Redesigning a nanobody against ester cyclase

A histidine sits in a loop of ester cyclase, an enzyme from Actinomycetes, with several residues of a nanobody's CDR3 gathered around it. The rest of the site includes a neighbouring helix and the target's C-terminal tail.

Target: MSNLEDNKALVRAFFRTVDTHDRETAFQILDADHTLELSGSDQPLDREGHWRLASFYHDAFTDMTHRPEVQIAEGDMVATFGTITGKHSGPLHGVPATGKSVSLTFVNTARIRDGKICGMFGLSDNASLQQQLGVAENVAYHESSDEPHHA

Starting nanobody: QVQLQESGGGLVQAGGSLRVSCAASGRTLDKYAVAWFRQAPGKEREFLAAMNIFYYAKYGDSVRGRFTISRDYAKNSVDLQLDGLRPEDTAVYYCAAVNSYYLVVDLSQYDYWGQGTQVTVSS

The predicted pose of the binder on its target:
Amino acid sequence: MSNLEDNKALVRAFFRTVDTHDRETAFQILDADHTLELSGSDQPLDREGHWRLASFYHDAFTDMTHRPEVQIAEGDMVATFGTITGKHSGPLHGVPATGKSVSLTFVNTARIRDGKICGMFGLSDNASLQQQLGVAENVAYHESSDEPHHA
Amino acid sequence: QVQLQESGGGLVQAGGSLRVSCAASGRTLDKYAVAWFRQAPGKEREFLAAMNIFYYAKYGDSVRGRFTISRDYAKNSVDLQLDGLRPEDTAVYYCAAVNSYYLVVDLSQYDYWGQGTQVTVSS
Repeated sequence: MSNLEDNKALVRAFFRTVDTHDRETAFQILDADHTLELSGSDQPLDREGHWRLASFYHDAFTDMTHRPEVQIAEGDMVATFGTITGKHSGPLHGVPATGKSVSLTFVNTARIRDGKICGMFGLSDNASLQQQLGVAENVAYHESSDEPHHA
Repeated sequence: QVQLQESGGGLVQAGGSLRVSCAASGRTLDKYAVAWFRQAPGKEREFLAAMNIFYYAKYGDSVRGRFTISRDYAKNSVDLQLDGLRPEDTAVYYCAAVNSYYLVVDLSQYDYWGQGTQVTVSS
């Protein structure tokens, strides 16, 4: 199996840990100095912060599933294009559960080092999420922080 | 739901320090943005500090460099360290929380509030 195919498989395994809420396996896949960057955010998340974010969505949505539909790998990088589905069954930024099912396009890149994911970048369609839930756009208050992230 | 209770207020001399604490019950704060506000008599409630679930913080201009927000998930609490206190810092100090991973500074977005703790700074 090629190194590139192993890298793609590792990223798919990571998404399964998020969908199944399997912290132990996720922390075996994510390097200790892993960082996640999200499009439009100046607040990079370390490994623990990434898991807090995943846990936040796990509480807000049931049956949340990442479907990797296309993967491209080159060198130490994997790009994944896919769809996130789930049912809005818990609070989300002060909005009570709507019971609505959602389907969102996502893009992810991952850098692999020594068989572990050491960095990720994520982009998902938050405007589409708000429209599918029927909520006002002004539910998010993303402010630049005064302090760097410390986990 | 979430109940918040502030403590640690009191009387302190100008230049002194005080730590106010906010204990949560009913639910853990691990999915909540948290903040501290204050209100002096006859004034509007003023933003002091906020922290998201990732420990990123933002401070109001009047307190930046003097006040420090912190949170402790094990104790289910949020603290505000008040240093370099001045008579104009005299106010009731309130903690607040909302289910969000964003850094939330607008008081109108906070769903849960404590009853407040009085801080009085003498000359």

All structures here are predictions, and effects on binding are judged from those models rather than measured. Numbering runs sequentially along each chain, not by an antibody scheme. Each round makes substitutions in the incumbent, the best nanobody so far, and "position" always refers to the nanobody.

How would you describe the impact on binding of N to M at position 99 with Y to H at position 102? Prediction: strongly negative, most likely. In CDR3, M99 still meets target F56 and P91 but loses hydrogen bonds to the target's H93–G94 backbone. H102 gains a hydrogen bond to target H93 but gives up the tyrosine's contact with target A140, Y141 and H142. Either loss could be responsible.

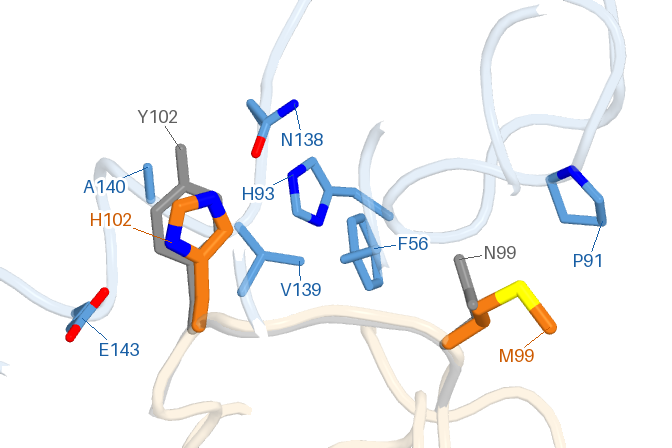
N to M at position 99 and Y to H at position 102 near target F56, P91 and H93, with old side chains gray, new ones orange and target residues blue. Throughout, dashed lines are the polar contacts of just the one model drawn; the discussion ignores those that don't recur across predictions.

True or false: with I to F at position 53 and V to T at position 105, the nanobody no longer binds as well as the incumbent. Prediction: true, it binds far less well. I53 in CDR2 rests against target R52, and V105 in CDR3 against target E143. The variant cannot be placed reliably, so the effects of added bulk and added polarity remain unresolved.

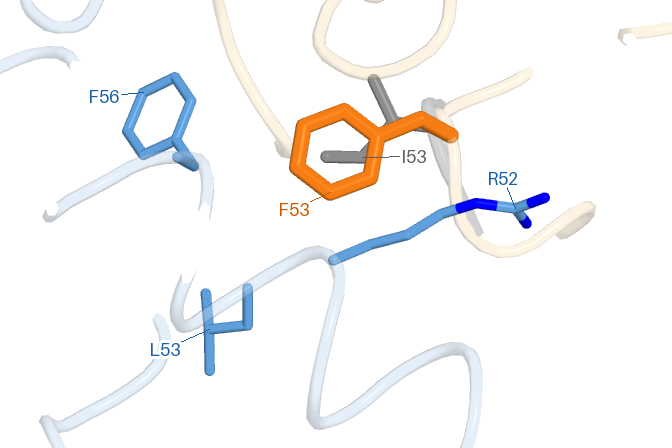
I to F at position 53, with target R52, L53 and F56.

Would K to M at position 58 with Y to L at position 101 leave the nanobody binding any differently? Prediction: yes, much more weakly. Uncharged M58 forfeits a salt bridge to target D146. L101 keeps the tyrosine's neighbours, target L53, F56, Y57 and H93, but cannot hydrogen-bond to Y57. The nanobody shifts, and its S100 lets go of target H93. The lost polar links plausibly matter.

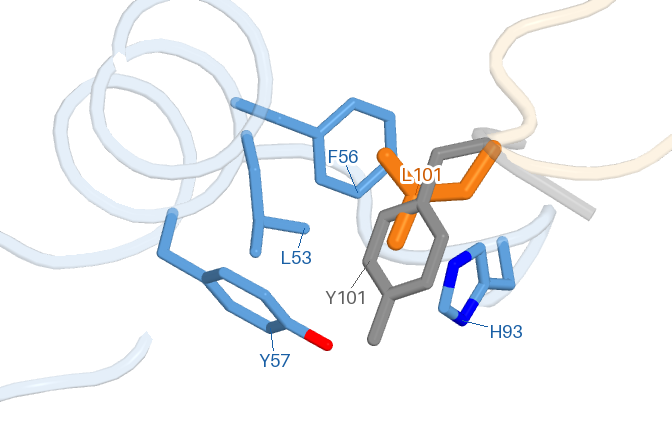
Y to L at position 101, with target L53, F56, Y57 and H93.

What is the impact of F to T at position 54? Prediction: strongly negative, most likely. This CDR2 ring lies across target L45, G49, R52 and L53. Threonine reaches only L45 and G49, and a backbone hydrogen bond to target H149 disappears. Glycine leaves room on the helix surface, which a small polar side chain probably cannot fill.

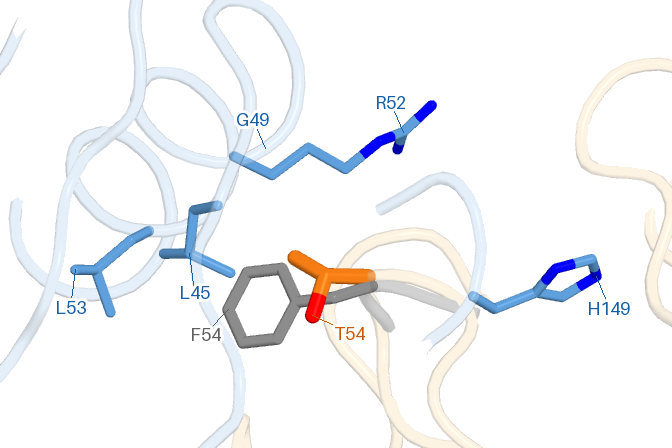
F to T at position 54, with target L45, G49, R52, L53 and H149.

True or false: Y to D at position 56 with Y to R at position 102 leaves binding below the incumbent's. Prediction: true, far below. Nanobody Y56 touches target Q43, S145, P148 and H149 and hydrogen-bonds to the backbone of target P44, while nanobody Y102 lies along the tail. With both rings replaced by charges, no dependable binding arrangement emerges.

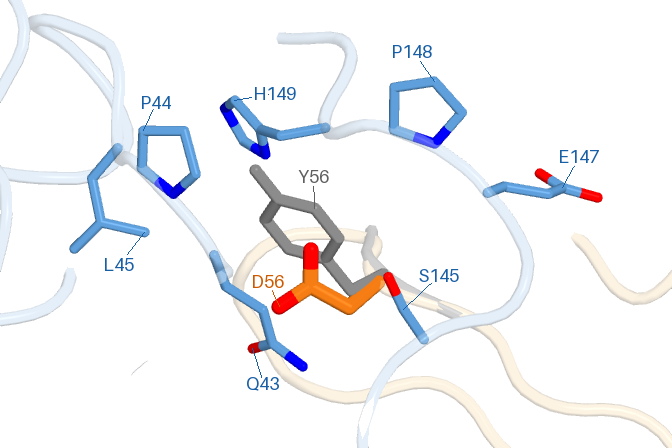
Y to D at position 56, overlaid on the incumbent's pose, with target Q43, P44 and H149.

Would Y to F at position 56 with Y to T at position 59 change binding? Prediction: yes, it becomes much weaker. Phenylalanine lacks the hydroxyl that can bond to target P44. Nanobody Y59, also in CDR2, touches target D146 and hydrogen-bonds to D146 and E147. The modelled complex is too uncertain to show which substitution does the damage.

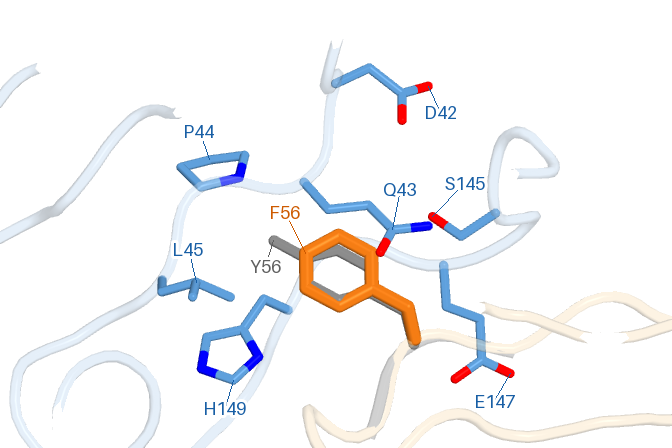
Y to F at position 56, overlaid on the incumbent's pose, with target Q43, P44 and H149.

How does Y to T at position 56, on its own, affect binding? Prediction: negatively, most likely. Threonine makes no lasting contact with the target. The nanobody shifts, and its N52 loses a hydrogen bond to target Q43. Threonine has a hydroxyl too, but apparently lacks the reach and broad surface that let tyrosine span the P44 loop and the tail.

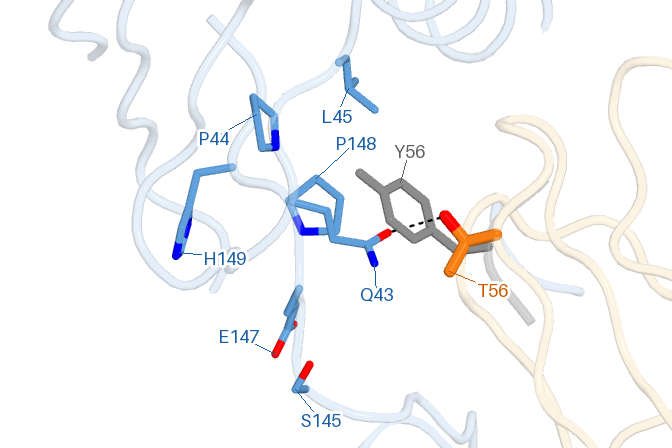
Y to T at position 56, with target Q43, P44, S145 and H149.

True or false: with Y to L at position 55 and Y to I at position 59, binding falls short of the incumbent's. Prediction: true, by a wide margin. Nanobody Y55 in CDR2 only grazes target R52 and H150. The variant docks differently, with L55 against target L45 and I59 at target D42 instead of D146 and E147. These new contacts seem a poor exchange for the original arrangement.

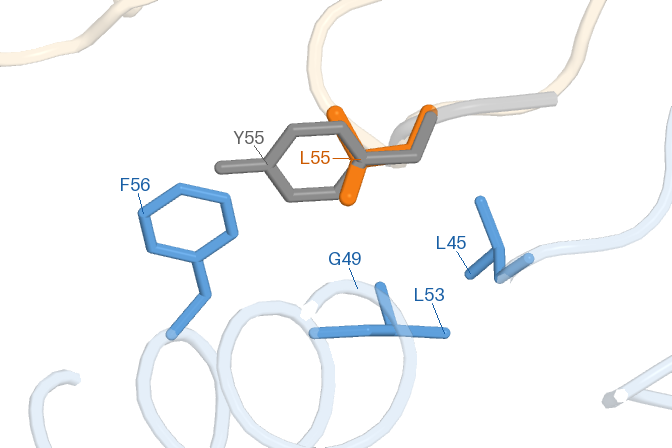
Y to L at position 55, with the old nanobody overlaid on the new pose, near target L45, G49 and L53.

Would F to M at position 54 with Y to A at position 102 make a difference to binding? Prediction: yes, it is much weaker. Methionine is hydrophobic but offers the target helix no flat ring, and alanine is probably too short to cover target H93 and A140 through H142. With no trustworthy model of the complex, these remain chemical guesses.

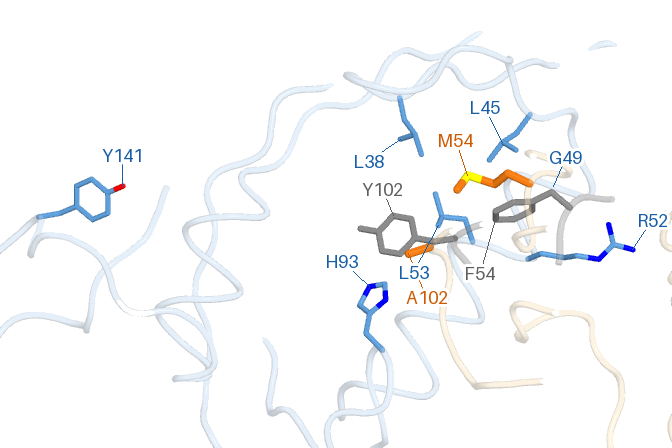
F to M at position 54 and Y to A at position 102, with target L45, L53, H93 and Y141.

How would you describe the effect of Y to F at position 55 with S to N at position 100? Prediction: strongly negative, most likely. Nanobody Y55 is peripheral, whereas S100 sits against target H93 and hydrogen-bonds to it. Asparagine might crowd that spot, but the variant's placement is uncertain and neither substitution is tested alone.

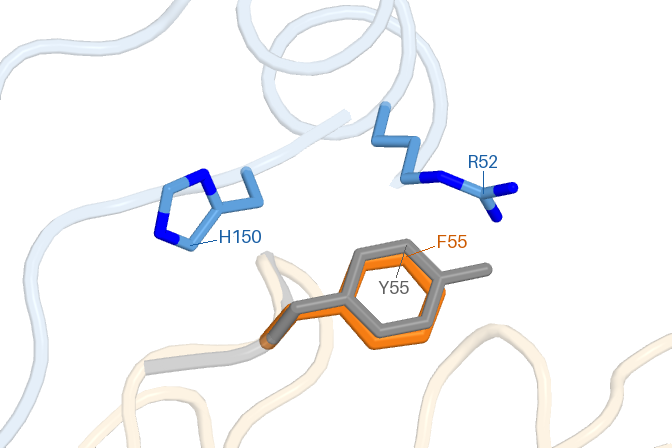
Y to F at position 55, overlaid on the incumbent's pose, with target R52 and H150.

True or false: with L to I at position 103, the nanobody no longer matches the incumbent's binding. Prediction: true, it binds far less well. L103 in CDR3 lies against target E143 and S145, and the variant finds no convincing fit. Isoleucine branches closer to the backbone, which might disturb the loop, but the contacts do not explain so large a drop.

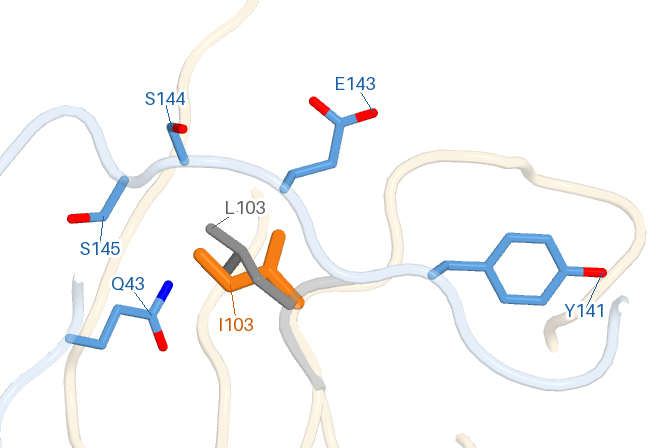
L to I at position 103, overlaid on the incumbent's pose, with target E143, S144 and S145.

Would K to N at position 31 leave the nanobody binding any differently? Prediction: yes, more strongly. This CDR1 lysine touches target S55, F56 and D59, forming a salt bridge with D59. Asparagine keeps F56 and hydrogen-bonds to D59 instead. The nanobody shifts: its N99 gains a hydrogen bond to the backbone of target G94, while some links to target Q43 and H93 go. The shorter side chain may allow better seating, though the contacts alone do not show why. This variant becomes the incumbent.

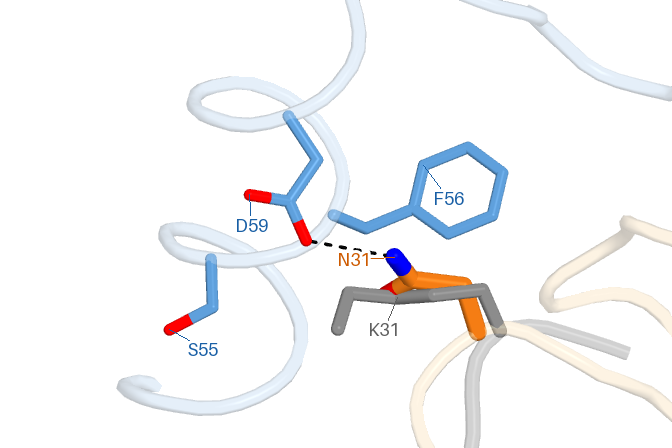
K to N at position 31, with target S55, F56 and D59.

What is the impact of Y to M at position 56 with L to H at position 103? Prediction: strongly negative, most likely. In the incumbent, Y56 still touches target Q43 and bonds to P44, while L103 merely brushes target D146 and E147. Methionine cannot supply the tyrosine's hydrogen bond, but without a reliable docking the histidine may equally be at fault.

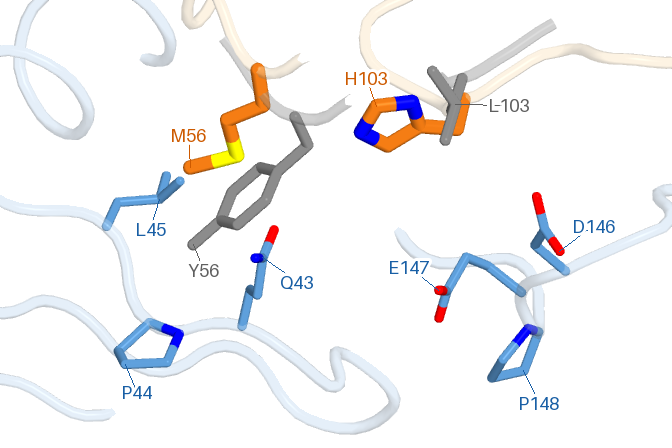
Y to M at position 56 and L to H at position 103, with target Q43, P44, D146 and E147.

True or false: with N to S at position 99 and Y to W at position 101, the nanobody no longer binds as well as the incumbent. Prediction: false; it binds better now. S99 gives up target F56 but keeps P91 and pairs its backbone with both H93 and G94. W101 retains the tyrosine's contacts, including the hydrogen bond to target Y57, and also reaches target L38 and H142. With a shift in pose, nanobody N52 regains target Q43, and nanobody Y55 settles against target H150 and A151. The larger ring plausibly fills its pocket better, though the two substitutions' contributions cannot be separated. Both carry forward.

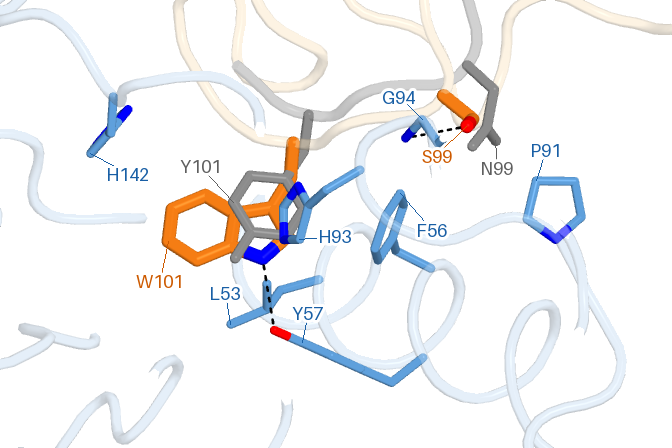
N to S at position 99 and Y to W at position 101, with target F56, Y57, P91, H93 and H142.

Would I to L at position 53 with L to F at position 103 alter binding? Prediction: yes, it becomes much weaker. Nanobody I53 now touches target R52 and F56. Nanobody L103 lies against target E143 and S145, its backbone bonded to H142 and E143. Reshaping either side chain could upset these fits, but the model settles on no clear arrangement.

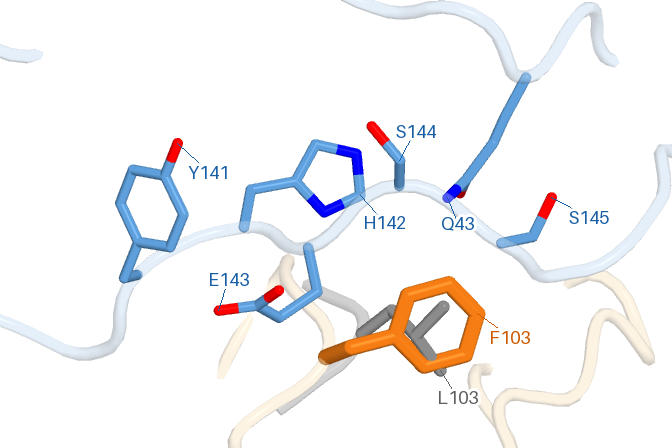
L to F at position 103, overlaid on the incumbent's pose, with target H142, E143 and S145.

How would you describe the impact of F to V at position 54 with W to M at position 101? Prediction: strongly negative, most likely. The ring lying on the target helix and the ring beside target Y57 both give way to smaller hydrophobic groups, and no credible complex results. Hydrophobicity alone seems insufficient at one or both places.

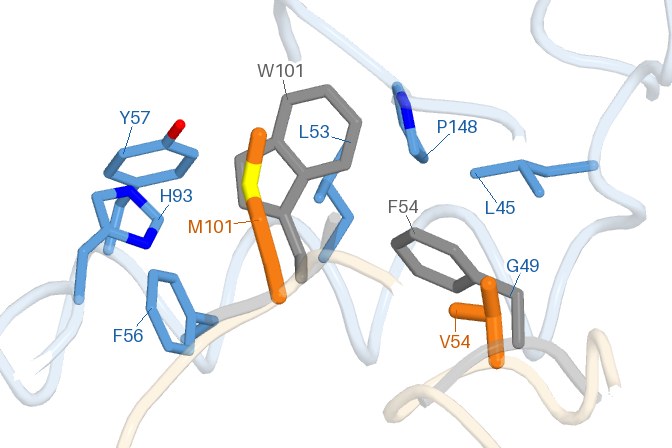
F to V at position 54 and W to M at position 101, with target L45, L53, F56 and Y57.

True or false: Y to D at position 102 leaves binding below the incumbent's. Prediction: true, far below. The tyrosine covers target H93, A140, Y141 and H142. With aspartate the nanobody docks another way, and D102 only skims target Q130. The broad ring probably holds loop and tail together, which fits the poor showing of every variant replacing it.

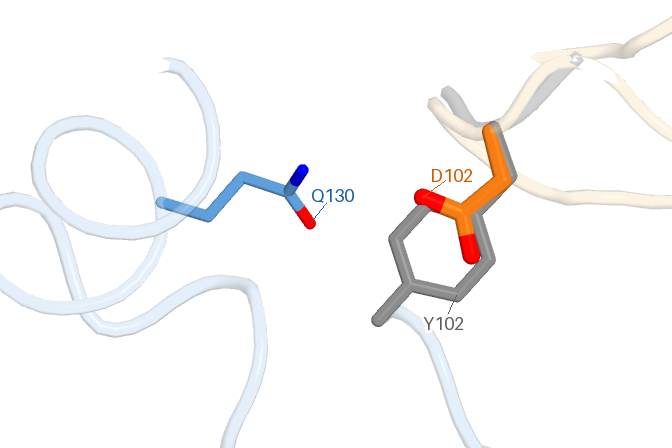
Y to D at position 102, with the old nanobody overlaid on the new pose, near target Q130.

The best design overall carries K to N at position 31, N to S at position 99 and Y to W at position 101. Its interface is modelled with confidence, and it is predicted to bind better than the start.

Final nanobody: QVQLQESGGGLVQAGGSLRVSCAASGRTLDNYAVAWFRQAPGKEREFLAAMNIFYYAKYGDSVRGRFTISRDYAKNSVDLQLDGLRPEDTAVYYCAAVSSWYLVVDLSQYDYWGQGTQVTVSS

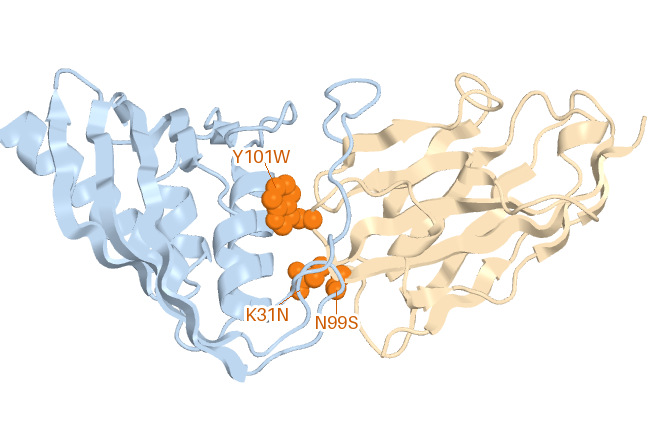
The whole final complex, with the target pale blue, the nanobody pale orange and side chains that differ from the start as orange spheres.

What does this target want from a binder? The predictions favor aromatic side chains at the core: nanobody F54 over target G49 and L53, Y56 reaching the target's P44 backbone, W101 between the helix and target H93, and Y102 spanning H93 and the tail. Around them they favor compact polar residues, with nanobody N31 facing target D59 and nanobody S99 and S100 along the H93 loop. They also favor keeping leucine at position 103 against the tail. The salt bridges from nanobody K58 and R64 to target D146 persist, though their value is never isolated. The substitutions to avoid, on these predictions, are those that swap the core rings for small, flexible or charged groups, and even leucine to isoleucine at position 103.